The target is ribosomal RNA small subunit methyltransferase D from Gammaproteobacteria.

Target sequence: MRIIGGSLRGRKLRFPDCPGLRPTADRVRETLFNWVQADVVGAHCLDAFAGSGALGFEAFSRGADAVTMVEKQPRVAASLRQALTELDDSEVIRIIEQPVEQFLATDPQRYDLVFLDPPFGTDLYTQSLALLATGASLRPGAKIYIECARHADVLTAIPTSWQLLREKTAGQVEYRLFQAP

Starting binder: MARRLTPAERRRLYSRQVRRALERLKREDPEVYAYIADGGEFIDFMFRLAAEGASDEEILRAIRERVREQ

Folding the sequences together gives this model.
């Protein structure tokens, strides 16, 4: 995959072809970072289902102050760690090899910007949204990016206190940006 | 003399400076903030000024002037 913008623009990062690993399409990622280009600067970011790292590494390139990338699959997490060693010394990024629900239960950090892109068709949307809504993981005014399959029934799990800021469809993917209170 | 900052440490310094400027614009000039938040060239411009050693005030003045030229 290729970094689109920021200090690492044009850099290619390798990731393994793992079963179930779905990188965010370049057009979707470009749109997302156009939406949040001011927000990402100096932000504490959570890439809750990091996968290939496309979103987390892009946030780092765009000037995030801290990026937490959560990935439960050992092979995928190892690939993320290898990609990180290819970057200039960065204490900005931490890679967490845990299920996101275990990590969020004990994580003291509060986030400005959250990328929520779990595998399509899973209950992980409902679980993750409940944890974000009821826990202490979000800073006031945090923005949450949610990527899901077209026509997925995700909207009923989104807290009514979150404000929809942006929404777009690209092929079989729907993606939205919300703001928490 | 303090040790040289790594490239990563320098990037964090610039990011924090640009963030301060953006938060100040959001409070003082929300319409200007909204305009620059939609244009990637403005964020890159602010980063270049930070890397050239501009102060917070110099960055704010430069970005307000650049937006006015639009």
């Amino acid at each position: 995959m290729r970094i689109i913008g920021g200090s690492l623009r044009g850099r290619k990062l390798r990731f393994p072809d793992c079963p179930g690993l779905r990188p965010t399409a370049d057009r979707v990622r470009e749109t997302l970072f156009n939406w949040v280009q001011a927000d990402v600067v100096g932000a504490h970011c959570l890439d809750a289902f990091a996968g290939s790292g496309a979103l987390g590494f892009e946030a780092f390139s765009r000037g995030a102050d801290a990026v937490t990338m959560v990935e439960k699959q050992p092979r995928v997490a190892a690939s993320l760690r290898q990609a990180l060693t290819e970057l200039d010394d960065s204490e900005v990024i931490r890679i967490i090899e845990q299920p996101v629900e275990q990590f969020l239960a004990t994580d003291p950090q509060r986030y400005d910007l959250v990328f929520l892109d779990p595998p399509f068709g899973t209950d992980l949307y409902t679980q993750s949204l409940a944890l974000l809504a009821t826990g202490a993981s979000l800073r006031p005014g945090a923005k949450i990016y949610i990527e899901c399959a077209r026509h997925a029934d995700v909207l009923t799990a989104i807290p009514t206190s979150w404000q929809l800021l942006r929404e777009k469809t690209a092929g079989q993917v729907e993606y939205r940006l919300f703001q928490a209170p | 003399m303090a040790r040289r900052l790594t490239p990563a440490e320098r990037r964090r310094l610039y990011s924090r400076q640009v963030r301060r400027a953006l938060e100040r614009l959001k409070r003082e000039d929300p319409e200007v903030y909204a305009y620059i938040a939609d244009g990637g060239e403005f964020i890159d411009f602010m980063f270049r000024l930070a890397a050239e050693g501009a102060s917070d005030e110099e960055i704010l003045r430069a970005i307000r002037e650049r937006v006015r030229e639009q």

Nothing here is measured: all structures and effects on binding are computed predictions.

## Trial 1: Positions 7, 38 and 43

The binder's proline 7 changes to glutamate, aspartate 38 to glutamate and isoleucine 43 to valine. Pro7 (helix 1) grazes target Asp88, Asp38 (loop) pairs with target Arg166, and Ile43 (helix 3) rests on target Ala38.

Under these changes, the interface is predicted to become much weaker than the starting one. Glu7 meets Asp88, Glu38 keeps its pairing and Val43 contacts target Gln37, but binder Arg12 and Arg16 lose their salt bridges to target Asp65. Those losses may outweigh the local gains.

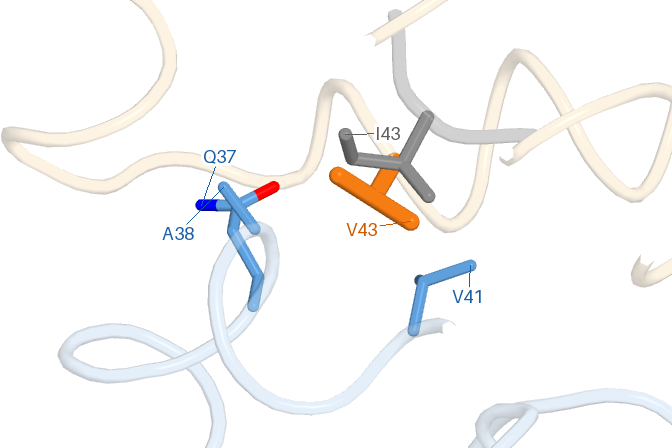
Isoleucine 43 (gray) to valine (orange), with target Gln37, Ala38 and Val41 in blue. Dashes in these pictures mark polar contacts in a single prediction; the text counts only contacts that most of the models share.

## Trial 2: Positions 15, 19 and 43

Serine 15 changes to alanine, arginine 19 to methionine and isoleucine 43, against target Ala38, to tyrosine. From helix 1, Ser15 and Arg19 hydrogen-bond to the target backbone at Gly63 and Val41 respectively, and Arg19 pairs with target Asp112.

After these changes, the binder is expected to hold the target far more loosely than the current lead, still the starting design. No reliable placement emerges, so the loss of polar anchors is only a plausible cause.

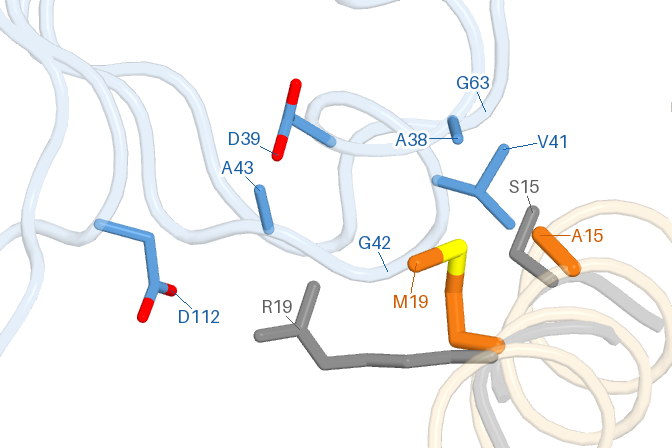
Arginine 19 to methionine and serine 15 to alanine, overlaid on the earlier pose near target Val41, Gly63 and Asp112.

## Trial 3: Positions 19, 38 and 43

Arginine 19 changes to isoleucine, aspartate 38 to glutamine and isoleucine 43 to tyrosine. The first two form salt bridges with target Asp112 and Arg166; the third touches target Ala38.

Carrying these changes, the design is predicted to be a much weaker binder than the current lead. Its position is uncertain. Removing the charges could be responsible, as could tyrosine's bulk.

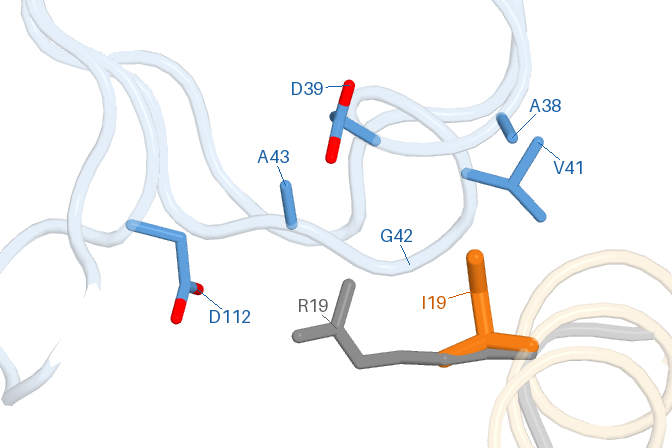
Arginine 19 to isoleucine, overlaid on the earlier pose near target Val41 and Asp112.

## Trial 4: Positions 11 and 39

Arginine 11 changes to asparagine and glycine 39 to serine. Arg11, in helix 1, hydrogen-bonds to target Ser7 and lies against target Phe60; Gly39, in the loop, skims target Gln37.

This variant is modelled to bind better and becomes the current lead. In a shifted pose, Asn11 keeps both contacts and adds a hydrogen bond to the Phe60 backbone, while Ser39 stays marginal. The shorter side chain may let helix 1 settle, though neither change is tested alone.

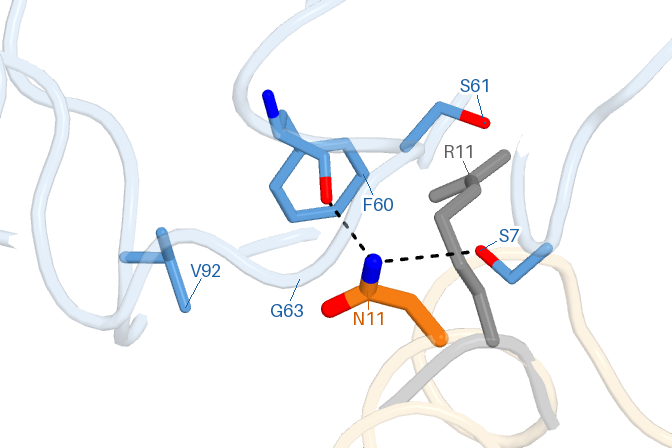
Arginine 11 to asparagine near target Ser7 and Phe60, with the old binder overlaid on the new pose.

## Trial 5: Positions 18, 19 and 44

Valine 18 changes to tyrosine, arginine 19 to histidine and aspartate 44 to leucine. The first two touch target Val41; Asp44, in helix 3, bonds to the target's Gly6 backbone and Arg9.

Under these changes, the computed interface becomes much weaker than the current lead's. No dependable pose is found. Crowding around Val41 or lost polar bonds might contribute.

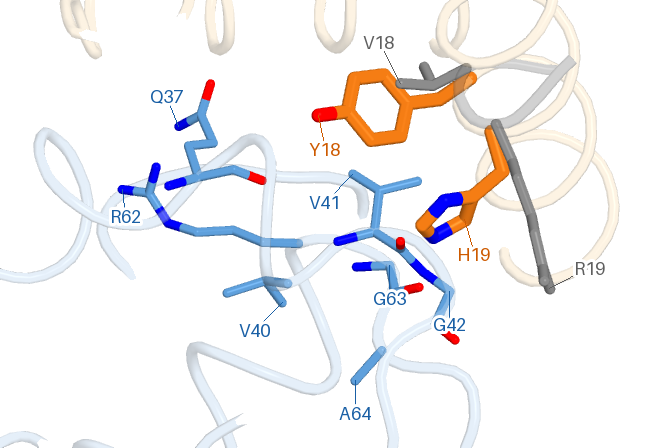
Arginine 19 to histidine and valine 18 to tyrosine, overlaid on the earlier pose near target Val41 and Gly42.

## Trial 6: Positions 39 and 44

Serine 39 changes to lysine and aspartate 44 to asparagine. Ser39 hardly reaches target Gln37, while Asp44 pairs with target Arg9.

After these changes, the predicted hold is looser than the current lead's. Lys39 makes a backbone hydrogen bond to Gln37, and Asn44 keeps the bond to target Gly6 but loses the salt bridge. A more positive surface may be unwelcome near Arg9.

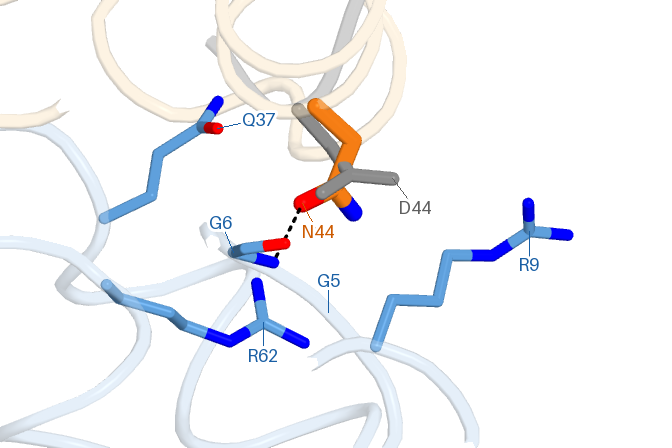
Aspartate 44 to asparagine beside target Gly6 and Arg9.

## Trial 7: Positions 11, 40 and 48

Asparagine 11 changes to phenylalanine, glycine 40 to glutamate and arginine 48 to tyrosine. Asn11 bonds to target Ser7 and Phe60. In helix 3, the Gly40 backbone bonds to target Gln37, and Arg48 lies near target Arg9.

Carrying these changes, the design is predicted to be a stronger binder and becomes the current lead. The pose shifts: Phe11 covers target Ser7, Ser61, Arg62 and Gly63, Glu40 leans on Gln37, and Tyr48 makes no lasting contact. Broad aromatic packing and relief of repulsion between arginines may both help.

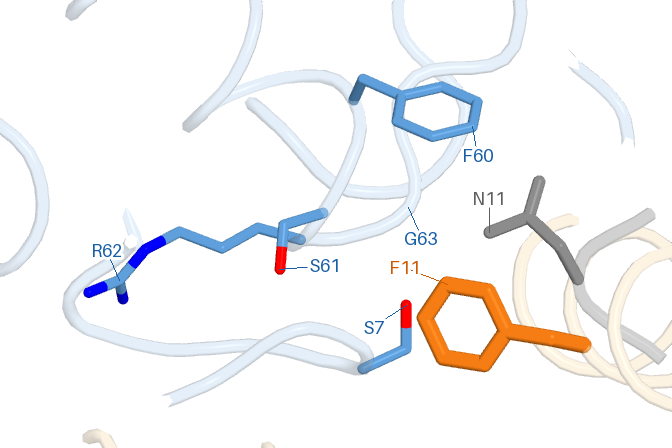
Asparagine 11 to phenylalanine near target Ser7 and Phe60 through Gly63, with the old binder overlaid on the new pose.

## Trial 8: Positions 39 and 40

Serine 39 changes to histidine and glutamate 40 to serine. Ser39 grazes target Gln37, and Glu40 rests against it.

This variant is expected to bind worse than the current lead. His39 remains peripheral, and Ser40 trades packing for a backbone hydrogen bond. In helix 2, binder Ala37 loses its backbone bond to target Ala38 and bonds to Gln37 instead, perhaps a poorer arrangement.

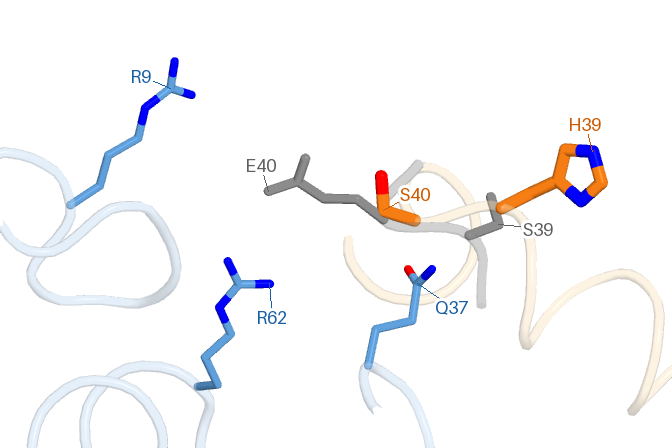
Glutamate 40 to serine and serine 39 to histidine, with target Arg9, Gln37 and Arg62.

## Trial 9: Positions 8, 18 and 22

Along helix 1, alanine 8 changes to arginine, valine 18 to isoleucine and leucine 22 to phenylalanine. Ala8 touches target Asp88 and Asp89, Val18 target Val41, and Leu22 target Ala38 and Val41.

Under these changes, the modelled interface becomes weaker than the current lead's. Arg8 reaches target Phe60 and the other two keep their partners, but binder Phe11 leaves target Ser61 and the Ala37 backbone bond disappears. The larger side chains may disturb the surrounding fit.

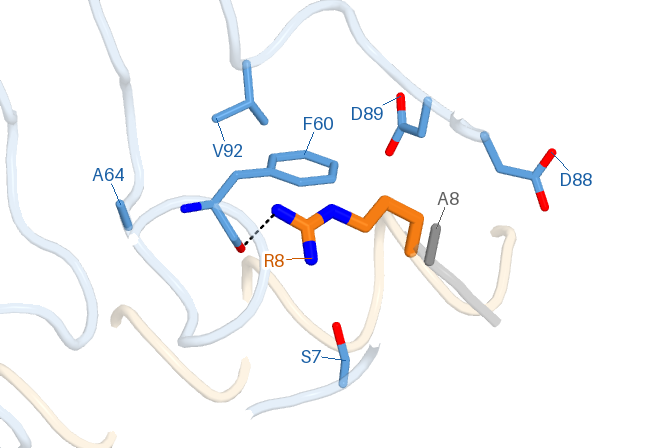
Alanine 8 to arginine near target Phe60, Asp88 and Asp89.

## Trial 10: Positions 12 and 37

Arginine 12 changes to histidine and alanine 37 to tyrosine. Arg12, in helix 1, pairs with target Asp89 and touches target Val92; Ala37 bonds backbone to backbone with target Ala38.

After these changes, the binder is predicted to hold far more loosely than the current lead. Tyr37 keeps its bond and adds one to target Arg166, while His12 retains only Val92. Histidine is shorter and mostly neutral, so the missing salt bridge is a likely contributor.

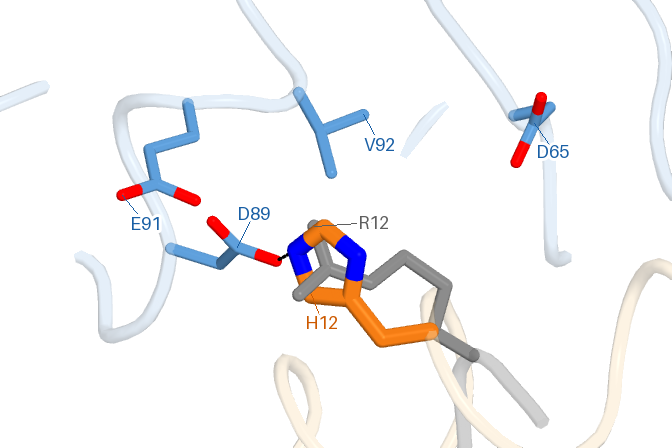
Arginine 12 to histidine near target Asp89 and Val92.

## Trial 11: Positions 9 and 40

Glutamate 9 changes to glutamine, as does glutamate 40. Glu9, in helix 1, skims target Asp89; Glu40 lies against target Gln37.

Carrying both changes, the design is computed to be a weaker binder than the current lead. Gln9 stays marginal and Gln40 makes a backbone bond to Gln37, while binder Phe11 loses target Ser61 and binder Ala37 its backbone bond. As in trial 8, glutamate at position 40 seems to help seat this region.

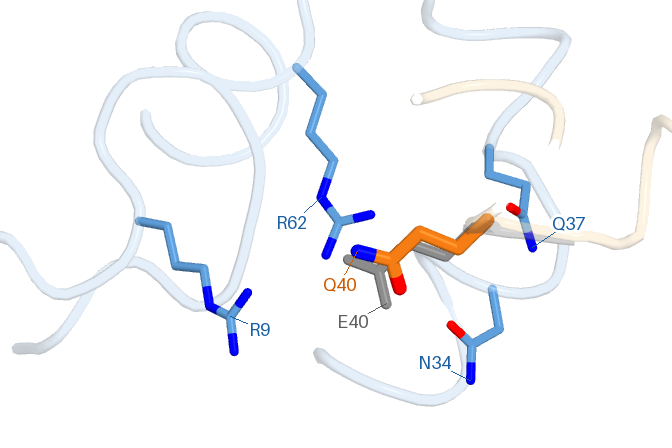
Glutamate 40 to glutamine, with target Arg9, Gln37 and Arg62.

## Trial 12: Positions 8 and 22

Alanine 8, against target Asp88 and Asp89, changes to arginine, and leucine 22, against target Ala38 and Val41, to phenylalanine.

This variant is predicted to bind worse than the current lead. Arg8 hydrogen-bonds to target Ser7 and Phe60, and Phe22 keeps its partners, yet the losses of trial 9 recur. They therefore do not require isoleucine 18, and probably reflect bulk at position 8, 22 or both.

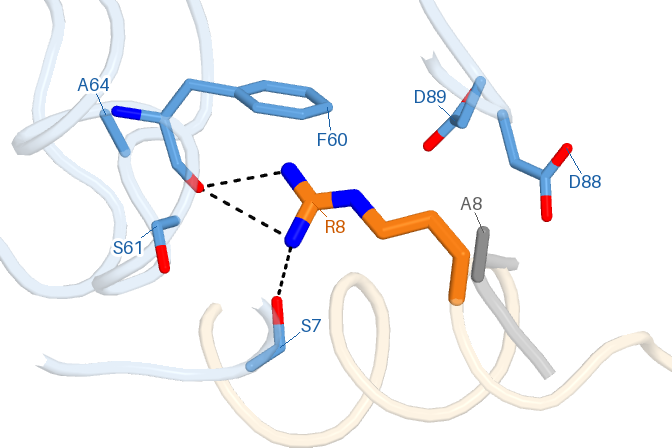
Alanine 8 to arginine near target Ser7, Phe60 and Asp89.

## Trial 13: Positions 16, 37 and 44

Arginine 16 changes to lysine, alanine 37 to glycine and aspartate 44 to glutamine. Arg16, in helix 1, pairs with target Asp65, Ala37 bonds to target Ala38, and Asp44 now only grazes target Arg9.

Under these changes, the interface is expected to become much weaker than the current lead's. Lys16 keeps the salt bridge and Gln44 stays marginal, but Gly37 loses the backbone bond. Glycine may loosen helix 2, although the contacts scarcely explain so large an effect.

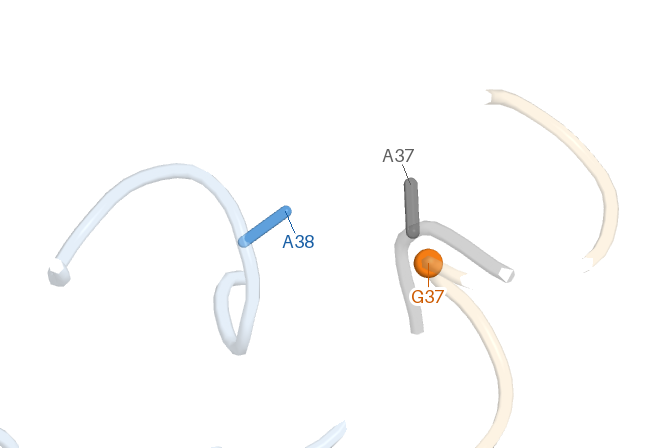
Alanine 37 to glycine beside target Ala38.

## Trial 14: Positions 9, 22 and 47

Glutamate 9 changes to lysine, leucine 22 to glutamine and phenylalanine 47 to tyrosine. Glu9 brushes target Asp89; Leu22 and, from helix 3, Phe47 both touch target Val41.

After these changes, the modelled hold is far looser than the current lead's. The binder cannot be placed with confidence. Polar groups may be costly to bury against Val41.

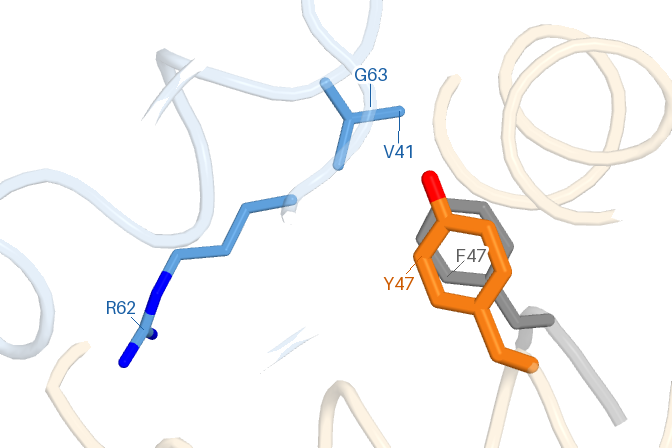
Phenylalanine 47 to tyrosine, overlaid on the earlier pose near target Val41, Arg62 and Gly63.

## Trial 15: Positions 9, 18 and 47

Glutamate 9 changes to glutamine, valine 18 to isoleucine and phenylalanine 47 to arginine. Glu9 skims target Asp89, and the other two rest on target Val41.

Carrying these changes, the design is predicted to bind about as well as the current lead, which is retained. Gln9 stays marginal, Ile18 keeps Val41 and Arg47 hardly reaches it. Binder Arg12 and Arg19 gain contacts with target Asp89 and Ala43, possibly offsetting the lost packing.

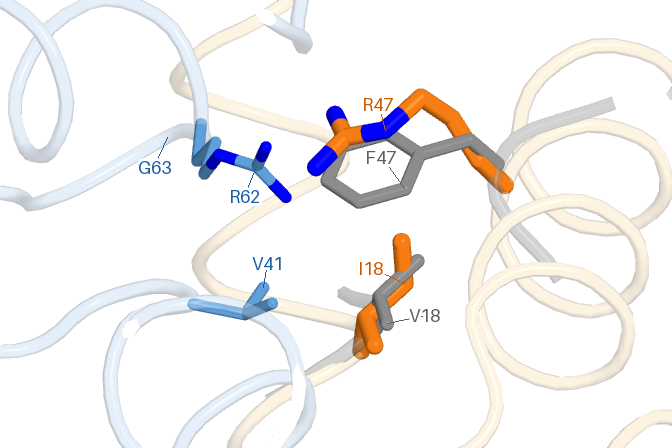
Phenylalanine 47 to arginine and valine 18 to isoleucine near target Val41, Arg62 and Gly63.

## What the target favors

The best design comes from trial 7 and is predicted to bind far better than the start. It carries arginine 11 to phenylalanine, glycine 39 to serine, glycine 40 to glutamate and arginine 48 to tyrosine.

Final binder: MARRLTPAERFRLYSRQVRRALERLKREDPEVYAYIADSEEFIDFMFYLAAEGASDEEILRAIRERVREQ

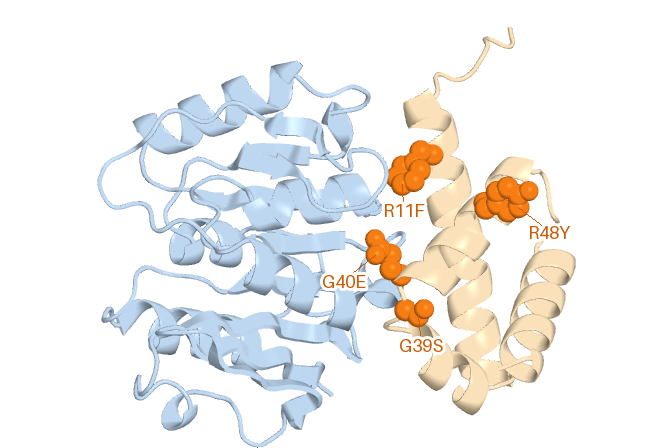
The final complex, with the target pale blue, the binder pale orange and side chains that differ from the start as orange spheres.

The predictions favor an aromatic ring at binder position 11, over target Ser7 and Ser61 through Gly63, and arginines at 12, 16 and 19 facing target Asp89, Asp65 and Asp112. Aliphatic side chains at 18, 22 and 43 suit the patch around target Ala38 and Val41, supported by alanine at 37, aspartate at 38 opposite target Arg166, and glutamate at 40 against target Gln37. Position 47 appears more tolerant.

Because the changes come in groups, the cautions are inferences. The predictions argue against removing the arginines at 12 and 19, enlarging 8 and 22 together, replacing Ala37 or Glu40, and making the binder more positive near target Arg9.